Target: Beta/gamma crystallin 'Greek key' domain-containing protein, from Physalacriaceae.

Target sequence: MYFSTKSVAAFILSTLAFAYAAPAGVYFCVDPSFQGSCAYVTAEAGTCISFAAGDSWNKAISSILPDVSTVCTFYSAVNCTGTTFQVTKEYATLVGTGFNEQASSFACS

Starting binder: QNILMIEWEREPGKPIRAVINLSGLKSEEEALEVAEEALEIIRERLGIKDQPVIIEVRAKDTKYIFTYEGNKLVSKEKVKQ

The two are predicted to dock like this:
């Protein structure tokens, strides 16, 4: 029987240093108070979700509920670019925030 | 990157019909795994516990329809598109 203790320790340390992006989720709807068309999205933390021009979700979101302890940044342009609105809690409406129906992409962590 | 997006219309008092669009789907087993994850999200993360849930897992050529009462799968259907 032959094994290397150095290899085992190195693998354990390497896997502990491996950056796993934990899932992060957010719930959102086209109308305030979570009415109309709704979606729940979960992805690895940091994943950018984009809505192209012509997508029914582009520039359409009016209410947002992130998962507990989840922070989502919503962006005015695709690919997580443009102006931002950070969501750390429930928004039953985005009216008055400057970001109502403005998001074209988002990422959560 | 695994992205799960579940979509529905809010209609109080009606069954939840949730739609998931996937770019690729290899089998009914894979579709069921996706549906079970979606059901857990609906029941546990969103707290929607007392309505029937119909989950449509859609791919390019096929969709699978899973109907749940509570957490019990009560029917399944495969439809070629």
């Amino acid at each position: 029987m032959y094994f290397s203790t150095k290899s085992v320790a190195a693998f354990i340390l390497s896997t502990l240093a491996f950056a796993y992006a934990a899932p992060a989720g957010v719930y959102f709807c086209v109308d305030p108070s979570f009415q109309g068309s709704c979606a729940y999205v979960t992805a690895e933390a940091g994943t950018c979700i984009s809505f192209a021009a012509g997508d029914s979700w582009n520039k359409a979101i009016s209410s947002i509920l992130p998962d507990v302890s989840t922070v989502c940044t919503f962006y005015s342009a695709v690919n997580c670019t443009g102006t931002t609105f950070q969501v750390t809690k429930e928004y039953a409406t985005l009216v008055g925030t400057g970001f109502n129906e403005q998001a074209s992409s988002f990422a959560c962590s | 990157q695994n992205i799960l997006m579940i979509e529905w219309e809010r209609e109080p008092g009606k069954p939840i019909r949730a739609v998931i669009n996937l770019s690729g789907l290899k089998s009914e087993e894979e579709a069921l795994e996706v549906a079970e994850e979606a059901l857990e999200i609906i029941r546990e993360r969103l707290g929607i516990k007392d309505q029937p849930v119909i989950i449509e897992v859609r791919a390019k050529d096929t969709k699978y329809i899973f109907t749940y009462e509570g957490n019990k799968l009560v029917s399944k259907e495969k439809v070629k598109q």

Every structure and binding effect described here is predicted by computation, not measured.

## Round 1: I3V/R45K

Problem: Binder I3, in the first strand, packs on target T47 and I49. Binder R45, in the first helix, hydrogen-bonds to target Y40 and forms a salt bridge with D67. What does I3V/R45K do?

Solution: Predicted binding is improved, and both replacements carry forward. V3 keeps only I49, and binder E9, R10 and L46 lose contacts. K45 keeps the salt bridge and packs on target Y27 and Y40. Its flexible chain may suit these rings, though either replacement could explain the gain.

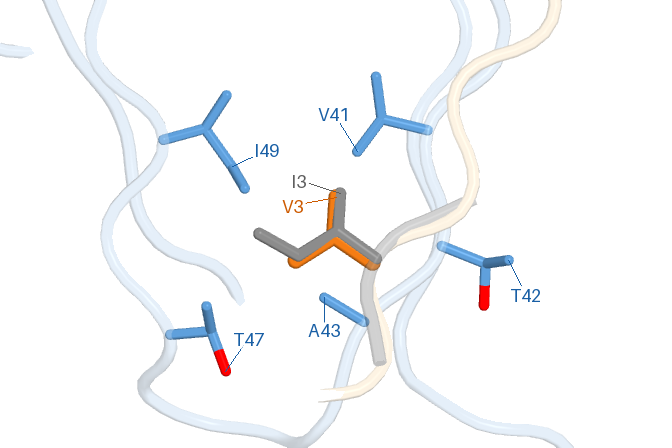
I3V near target T47 and I49, with the old side chain gray, the new one orange and target residues blue. Dashes in these pictures mark polar contacts in a single prediction; the text follows the consensus of the predictions, so the two can differ.

## Round 2: E7K/K45R

Problem: Binder E7, in the first strand, hydrogen-bonds to target W57, while K45 touches target Y27, Y40 and D67. How does E7K/K45R fare?

Solution: Predicted affinity is much lower than for the best design so far. The binder shifts, K7 merely packs on W57, and R45 loses Y40. Lysine cannot accept a hydrogen bond from tryptophan, which may be part of the cost.

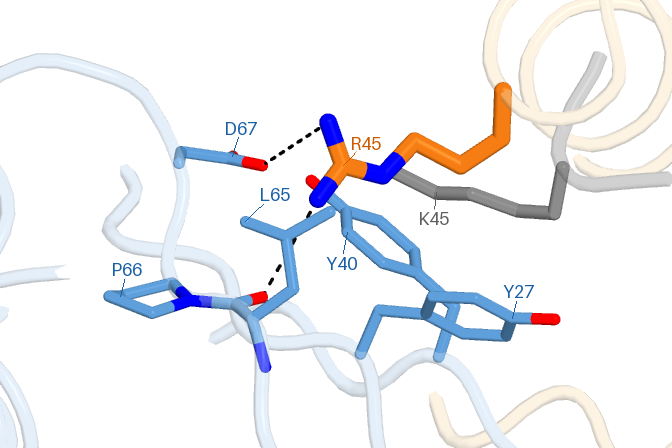
K45R with target Y27, Y40 and D67.

## Round 3: E7N/K45R

Problem: What if binder E7, the partner of target W57, becomes a neutral amide while K45 again changes beside target Y27, Y40 and D67, giving E7N/K45R?

Solution: The predicted effect is strongly negative. N7 still hydrogen-bonds to W57, so that bond alone is insufficient. R45 hydrogen-bonds to Y40 but loses the ring packing and salt bridge, which may matter more.

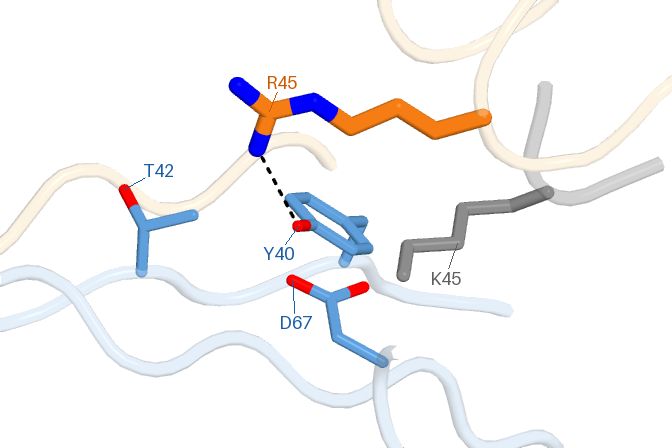
K45R with target Y40 and D67, the old binder overlaid on the new pose.

## Round 4: L4Q/I41L

Problem: Binder L4 packs on target T42 and pairs with its backbone. Binder I41, in the helix, packs on target Y40. What follows from L4Q/I41L?

Solution: The pair is predicted to impair binding severely. No reliable bound arrangement emerges, so there are no contacts to explain the loss or divide the blame.

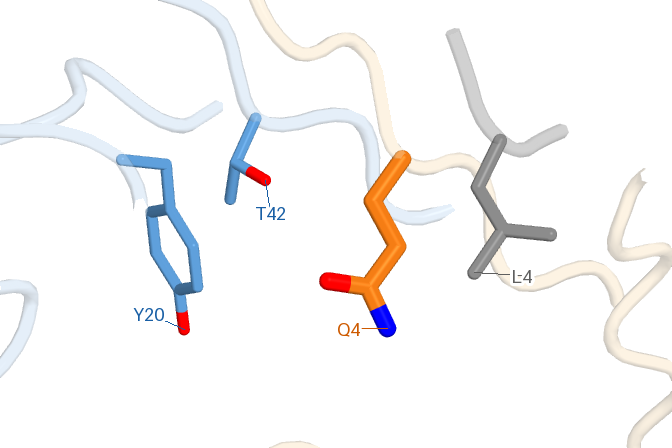
L4Q with target Y20 and T42.

## Round 5: L4V/K45R

Problem: L4V/K45R shortens the binder side chain on target T42 and changes the lysine beside target Y27, Y40 and D67. What happens?

Solution: Predicted binding is greatly reduced. V4 keeps the backbone bond but no longer packs on T42, and R45 loses Y27. K45R has now accompanied three large losses, suggesting that arginine fits less well than lysine, although it is never tested alone.

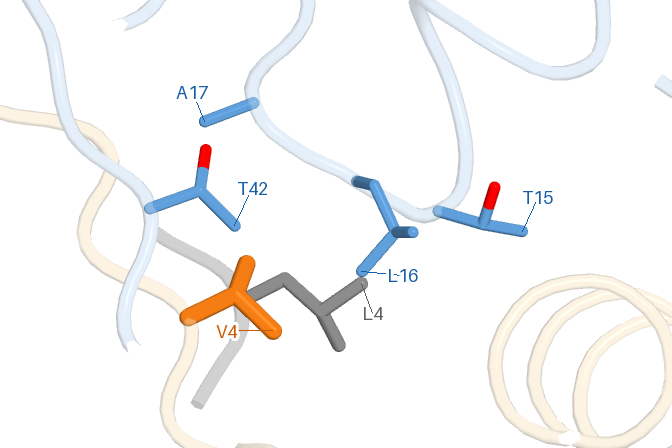
L4V with target L16 and T42, the old binder overlaid on the new pose.

## Round 6: L4M/E7S/I41W

Problem: Binder L4, E7 and I41 contact target T42, W57 and Y40, respectively. What is the effect of L4M/E7S/I41W?

Solution: The combination is predicted to be deleterious. M4 keeps only its backbone bond, S7 trades W57 for target A39, and W41 still packs on Y40. Binder Q1 and V3 gain contacts, but W8 loses target Y40 and E9 loses target S37. The bulky new tryptophan may displace W8, and serine is probably too short for W57.

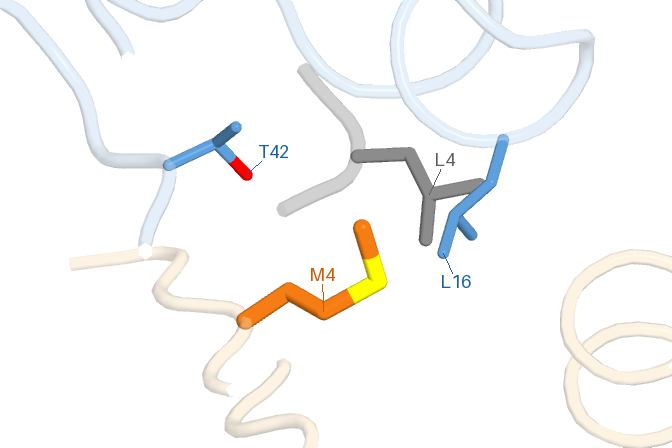
L4M with target L16 and T42, the old binder overlaid on the new pose.

## Round 7: Q1K/E9M

Problem: Binder Q1, at the chain's tip, has no stable target contact in the best design so far. Binder E9 packs on target S37 and hydrogen-bonds to it. Does Q1K/E9M matter?

Solution: Predicted binding is essentially unchanged, and the pair is not kept. K1 finds no lasting partner, and M9 only grazes target G36 and S37. The side-chain bond to S37 seems dispensable, perhaps because water can substitute for it.

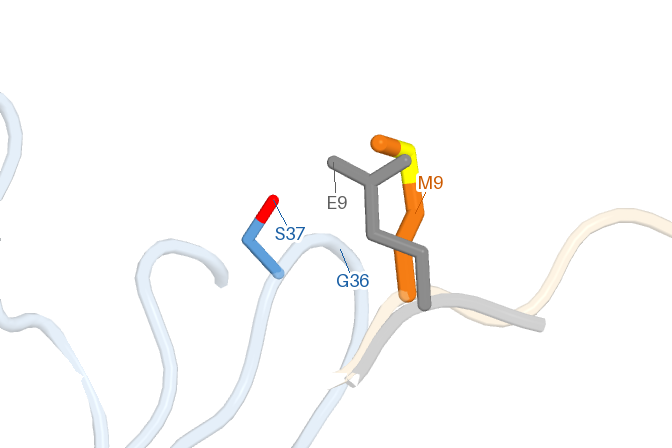
E9M with target G36 and S37.

## Round 8: M5I/E7L/L46M

Problem: Binder M5 lies against target A39, V41, F51 and W57, binder E7 bonds to W57, and the helix residue L46 grazes target Y27. What comes of M5I/E7L/L46M?

Solution: The predicted effect is about neutral, so the best design so far stands. The binder shifts: I5 packs on target F3 and V41, L7 on target F3, T5 and A39, and M46 still only brushes Y27. New nonpolar contacts with the target's N-terminal segment may offset those lost at F51 and W57.

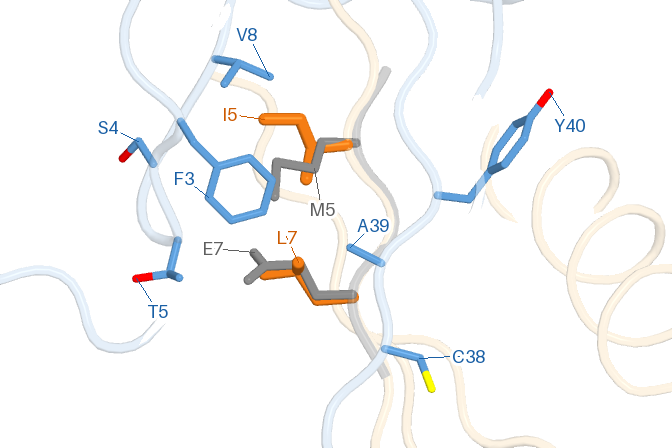
M5I and E7L with target F3, T5 and A39, the old binder overlaid on the new pose.

## Round 9: I6M/E7L

Problem: Binder I6 pairs with the backbone of target Y40, next to the bond from binder E7 to target W57. How does I6M/E7L compare?

Solution: Predicted affinity falls sharply. M6 keeps the backbone bond and adds packing on Y40, while L7 packs on target A39 and W57. Losing the hydrogen bond may hurt here because L7 lacks the N-terminal contacts of round 8. Added packing does not guarantee a gain.

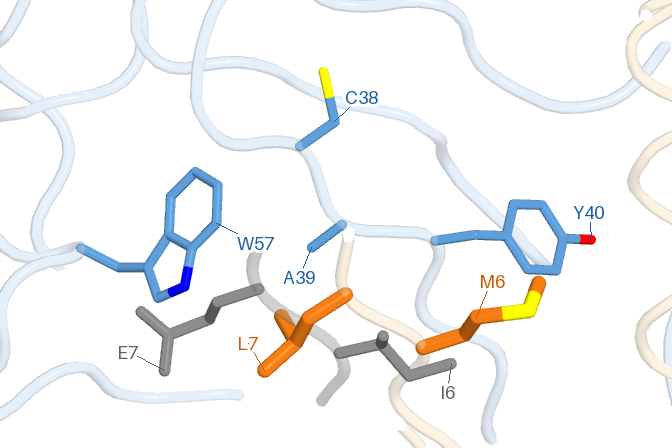
I6M and E7L with target A39, Y40 and W57.

## Round 10: I6V/E7D/E9L

Problem: Binder I6, E7 and E9 hydrogen-bond to target Y40, W57 and S37, respectively. What does I6V/E7D/E9L do to this stretch of strand?

Solution: It is predicted to be strongly deleterious. V6 keeps the backbone bond, D7 bonds to and packs on W57, and L9 hardly reaches target G36 and S37. The contacts explain little, though aspartate's low preference for strands may contribute.

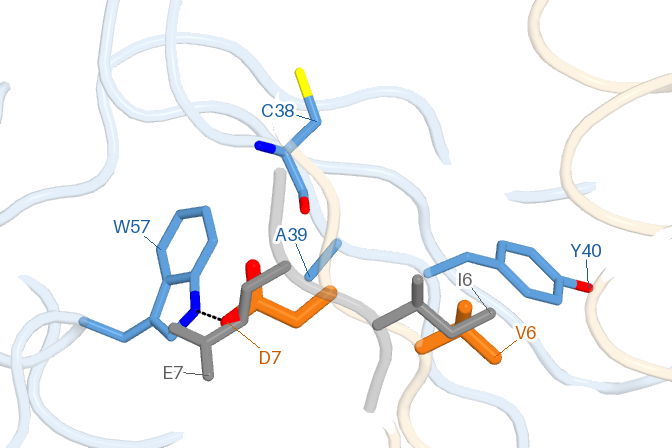
I6V and E7D with target Y40 and W57.

## Round 11: L4R/K45Y

Problem: Binder L4 rests on target T42, and K45 combines packing on target Y27 and Y40 with the D67 salt bridge. What happens with L4R/K45Y?

Solution: Predicted affinity stays about level, and neither replacement is kept. R4 retains only the backbone bond. Y45 gives up the salt bridge but packs on target Y27, Y40 and L65. Broader aromatic packing may compensate, so neither the bridge nor leucine at binder position 4 appears indispensable.

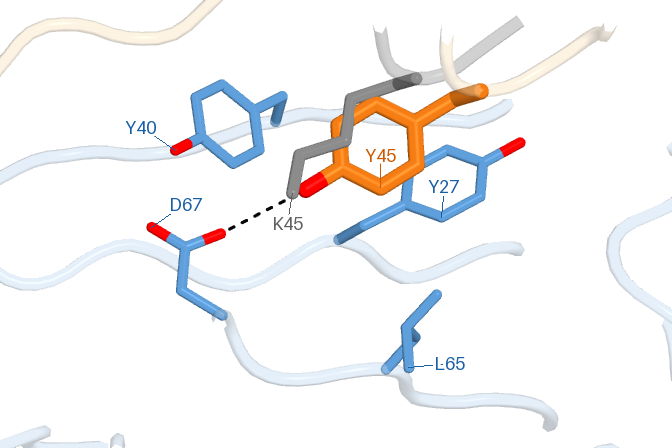
K45Y with target Y27, Y40, L65 and D67.

## Round 12: L4F/E9D

Problem: L4F/E9D enlarges the binder residue packed on target T42 and shortens the one bonded to target S37. What is the result?

Solution: Predicted binding is much reduced. Both hydrogen bonds survive, but both side chains lose their packing. Similar losses are tolerated in rounds 7 and 11, so the cause may instead be a poorly fitting ring or aspartate weakening the strand.

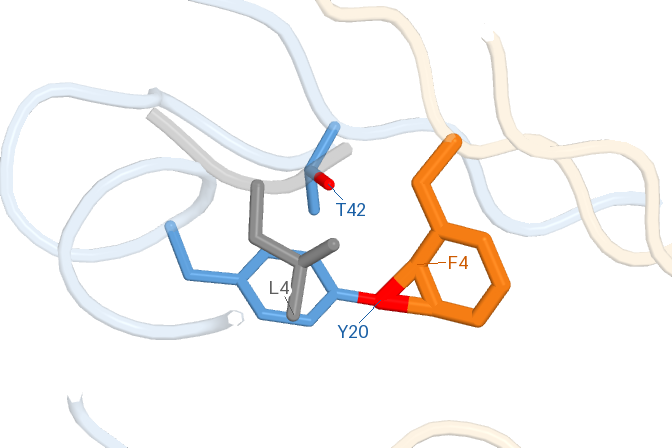
L4F with target Y20 and T42, the old binder overlaid on the new pose.

## Round 13: V3S/I6L/L46Y

Problem: Binder V3 packs on target I49, I6 pairs with target Y40, and L46 brushes target Y27. How does V3S/I6L/L46Y fare?

Solution: The predicted effect is large and negative. The binder moves, S3 touches target A43 instead of I49, L6 keeps its backbone bond, and Y46 has no stable contact. Binder I41 and K45 both lose Y40, and the D67 salt bridge breaks. This loosening of the helix probably outweighs new contacts along the strand.

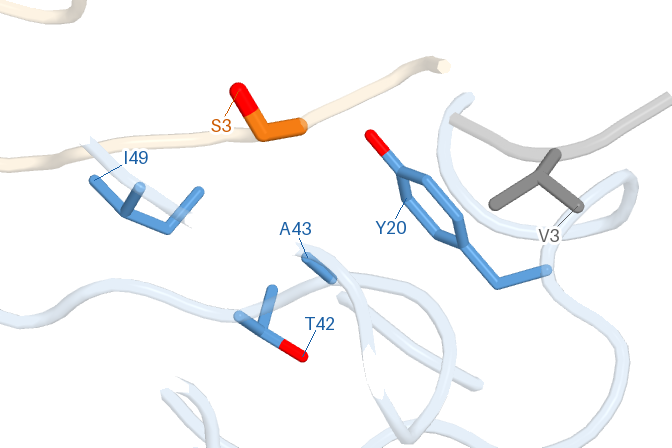
V3S with target A43 and I49, the old binder overlaid on the new pose.

## Round 14: V34K/P52T

Problem: Neither binder V34, in the first helix, nor P52, in a loop, has a steady contact with the target. What does V34K/P52T do?

Solution: Predicted affinity is higher, and this becomes the best design so far. Neither new residue makes a steady contact, so the interface does not explain the gain. Lysine suits helices better than valine does, and threonine frees the loop's backbone, so the binder's own fold may benefit.

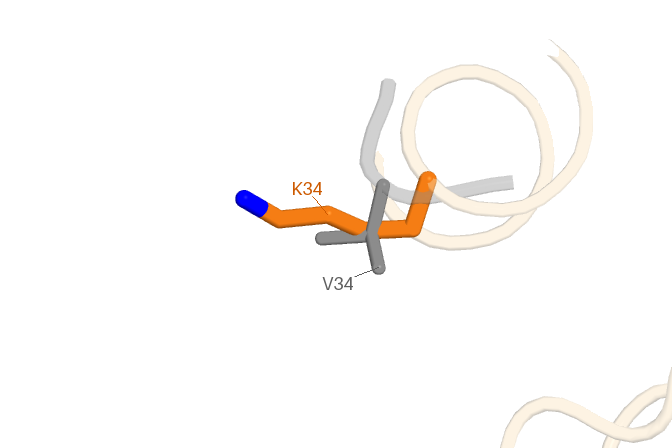
V34K, with no target residue close enough to be drawn.

## Round 15: E7K/L22A

Problem: Binder E7 bonds to target W57, while L22, in the second strand, has no regular target contact. What follows from E7K/L22A?

Solution: The pair is predicted to impair binding. K7 only skims target C38, A39 and W57, and A22 makes no steady contact. The lost hydrogen bond is a plausible cause, as in round 2, but the smaller alanine could also loosen the binder's fold.

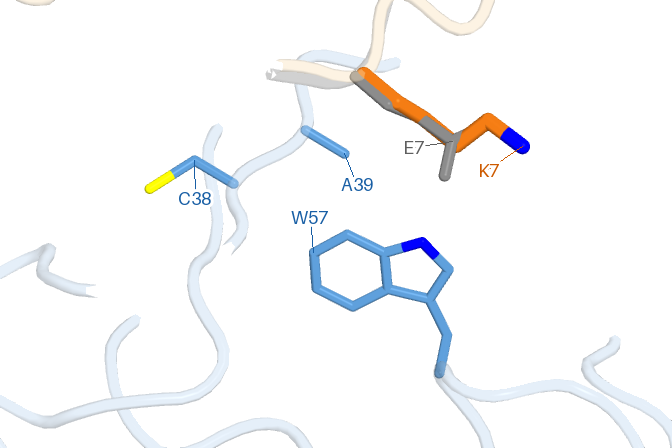
E7K with target C38, A39 and W57.

## Round 16: I6F/W8L/E9Y

Problem: Binder I6 pairs with target Y40. Binder W8 pairs with target C38 and packs on Y27, C38 and Y40, while E9 bonds to target S37. What is the effect of I6F/W8L/E9Y?

Solution: The combination is predicted to be beneficial and is kept. Both backbone pairings persist. F6 adds packing on Y40, L8 packs only on Y27, and Y9 has no stable contact. On the binder's helix, K45 leaves the target's tyrosines and settles against D67, while L46 packs on Y27. The smaller leucine may make room for phenylalanine, but no replacement is tested separately.

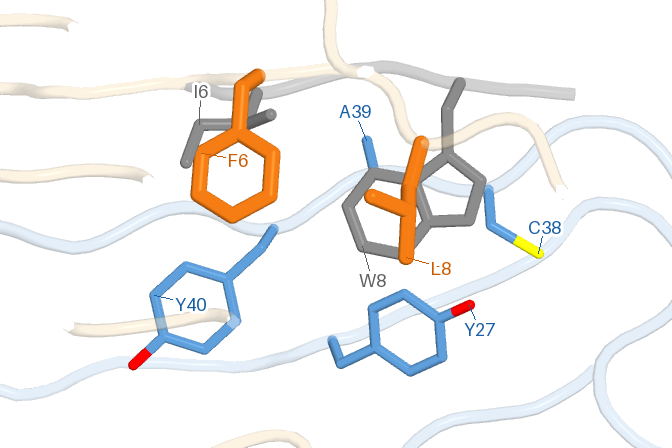
I6F and W8L with target Y27, C38 and Y40.

## What the target wants

The best design overall combines rounds 1, 14 and 16. Its modelled interface is confident, and its predicted binding is greatly improved over the start.

Final binder: QNVLMFELYREPGKPIRAVINLSGLKSEEEALEKAEEALEIIREKLGIKDQTVIIEVRAKDTKYIFTYEGNKLVSKEKVKQ

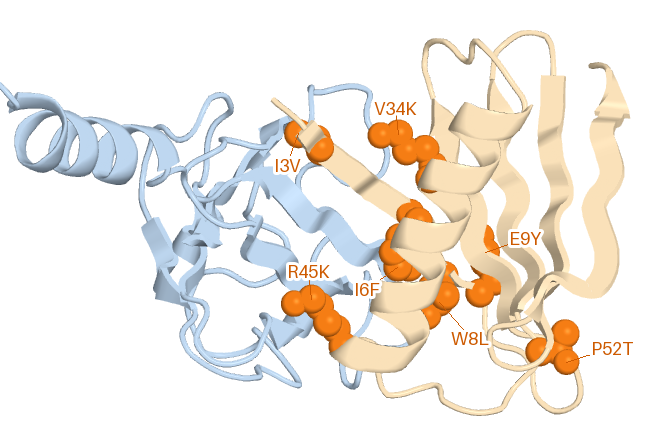
The final complex, with the target pale blue, the binder pale orange and the changed side chains as orange spheres.

The predictions favor a binder strand whose positions 4, 6 and 8 pair with the backbone of target T42, Y40 and C38. Along it, they favor nonpolar side chains: binder V3 on target I49, L4 on T42, and M5 on V41, F51 and W57. Glutamate at binder position 7 supplies a hydrogen bond to W57, and no design replacing it comes out ahead.

Target Y27 and Y40 are best covered by binder F6 and L8 together with the helix residues I41 and L46, while binder K45 pairs with target D67. Binder positions 1 and 9 seem more permissive, and changes away from the interface can help.

The predictions disfavor arginine at binder position 45, lysine at 7, aspartate in the pairing strand, and changes that pull the helix off target Y40. Because replacements always come in groups, these preferences remain inferences.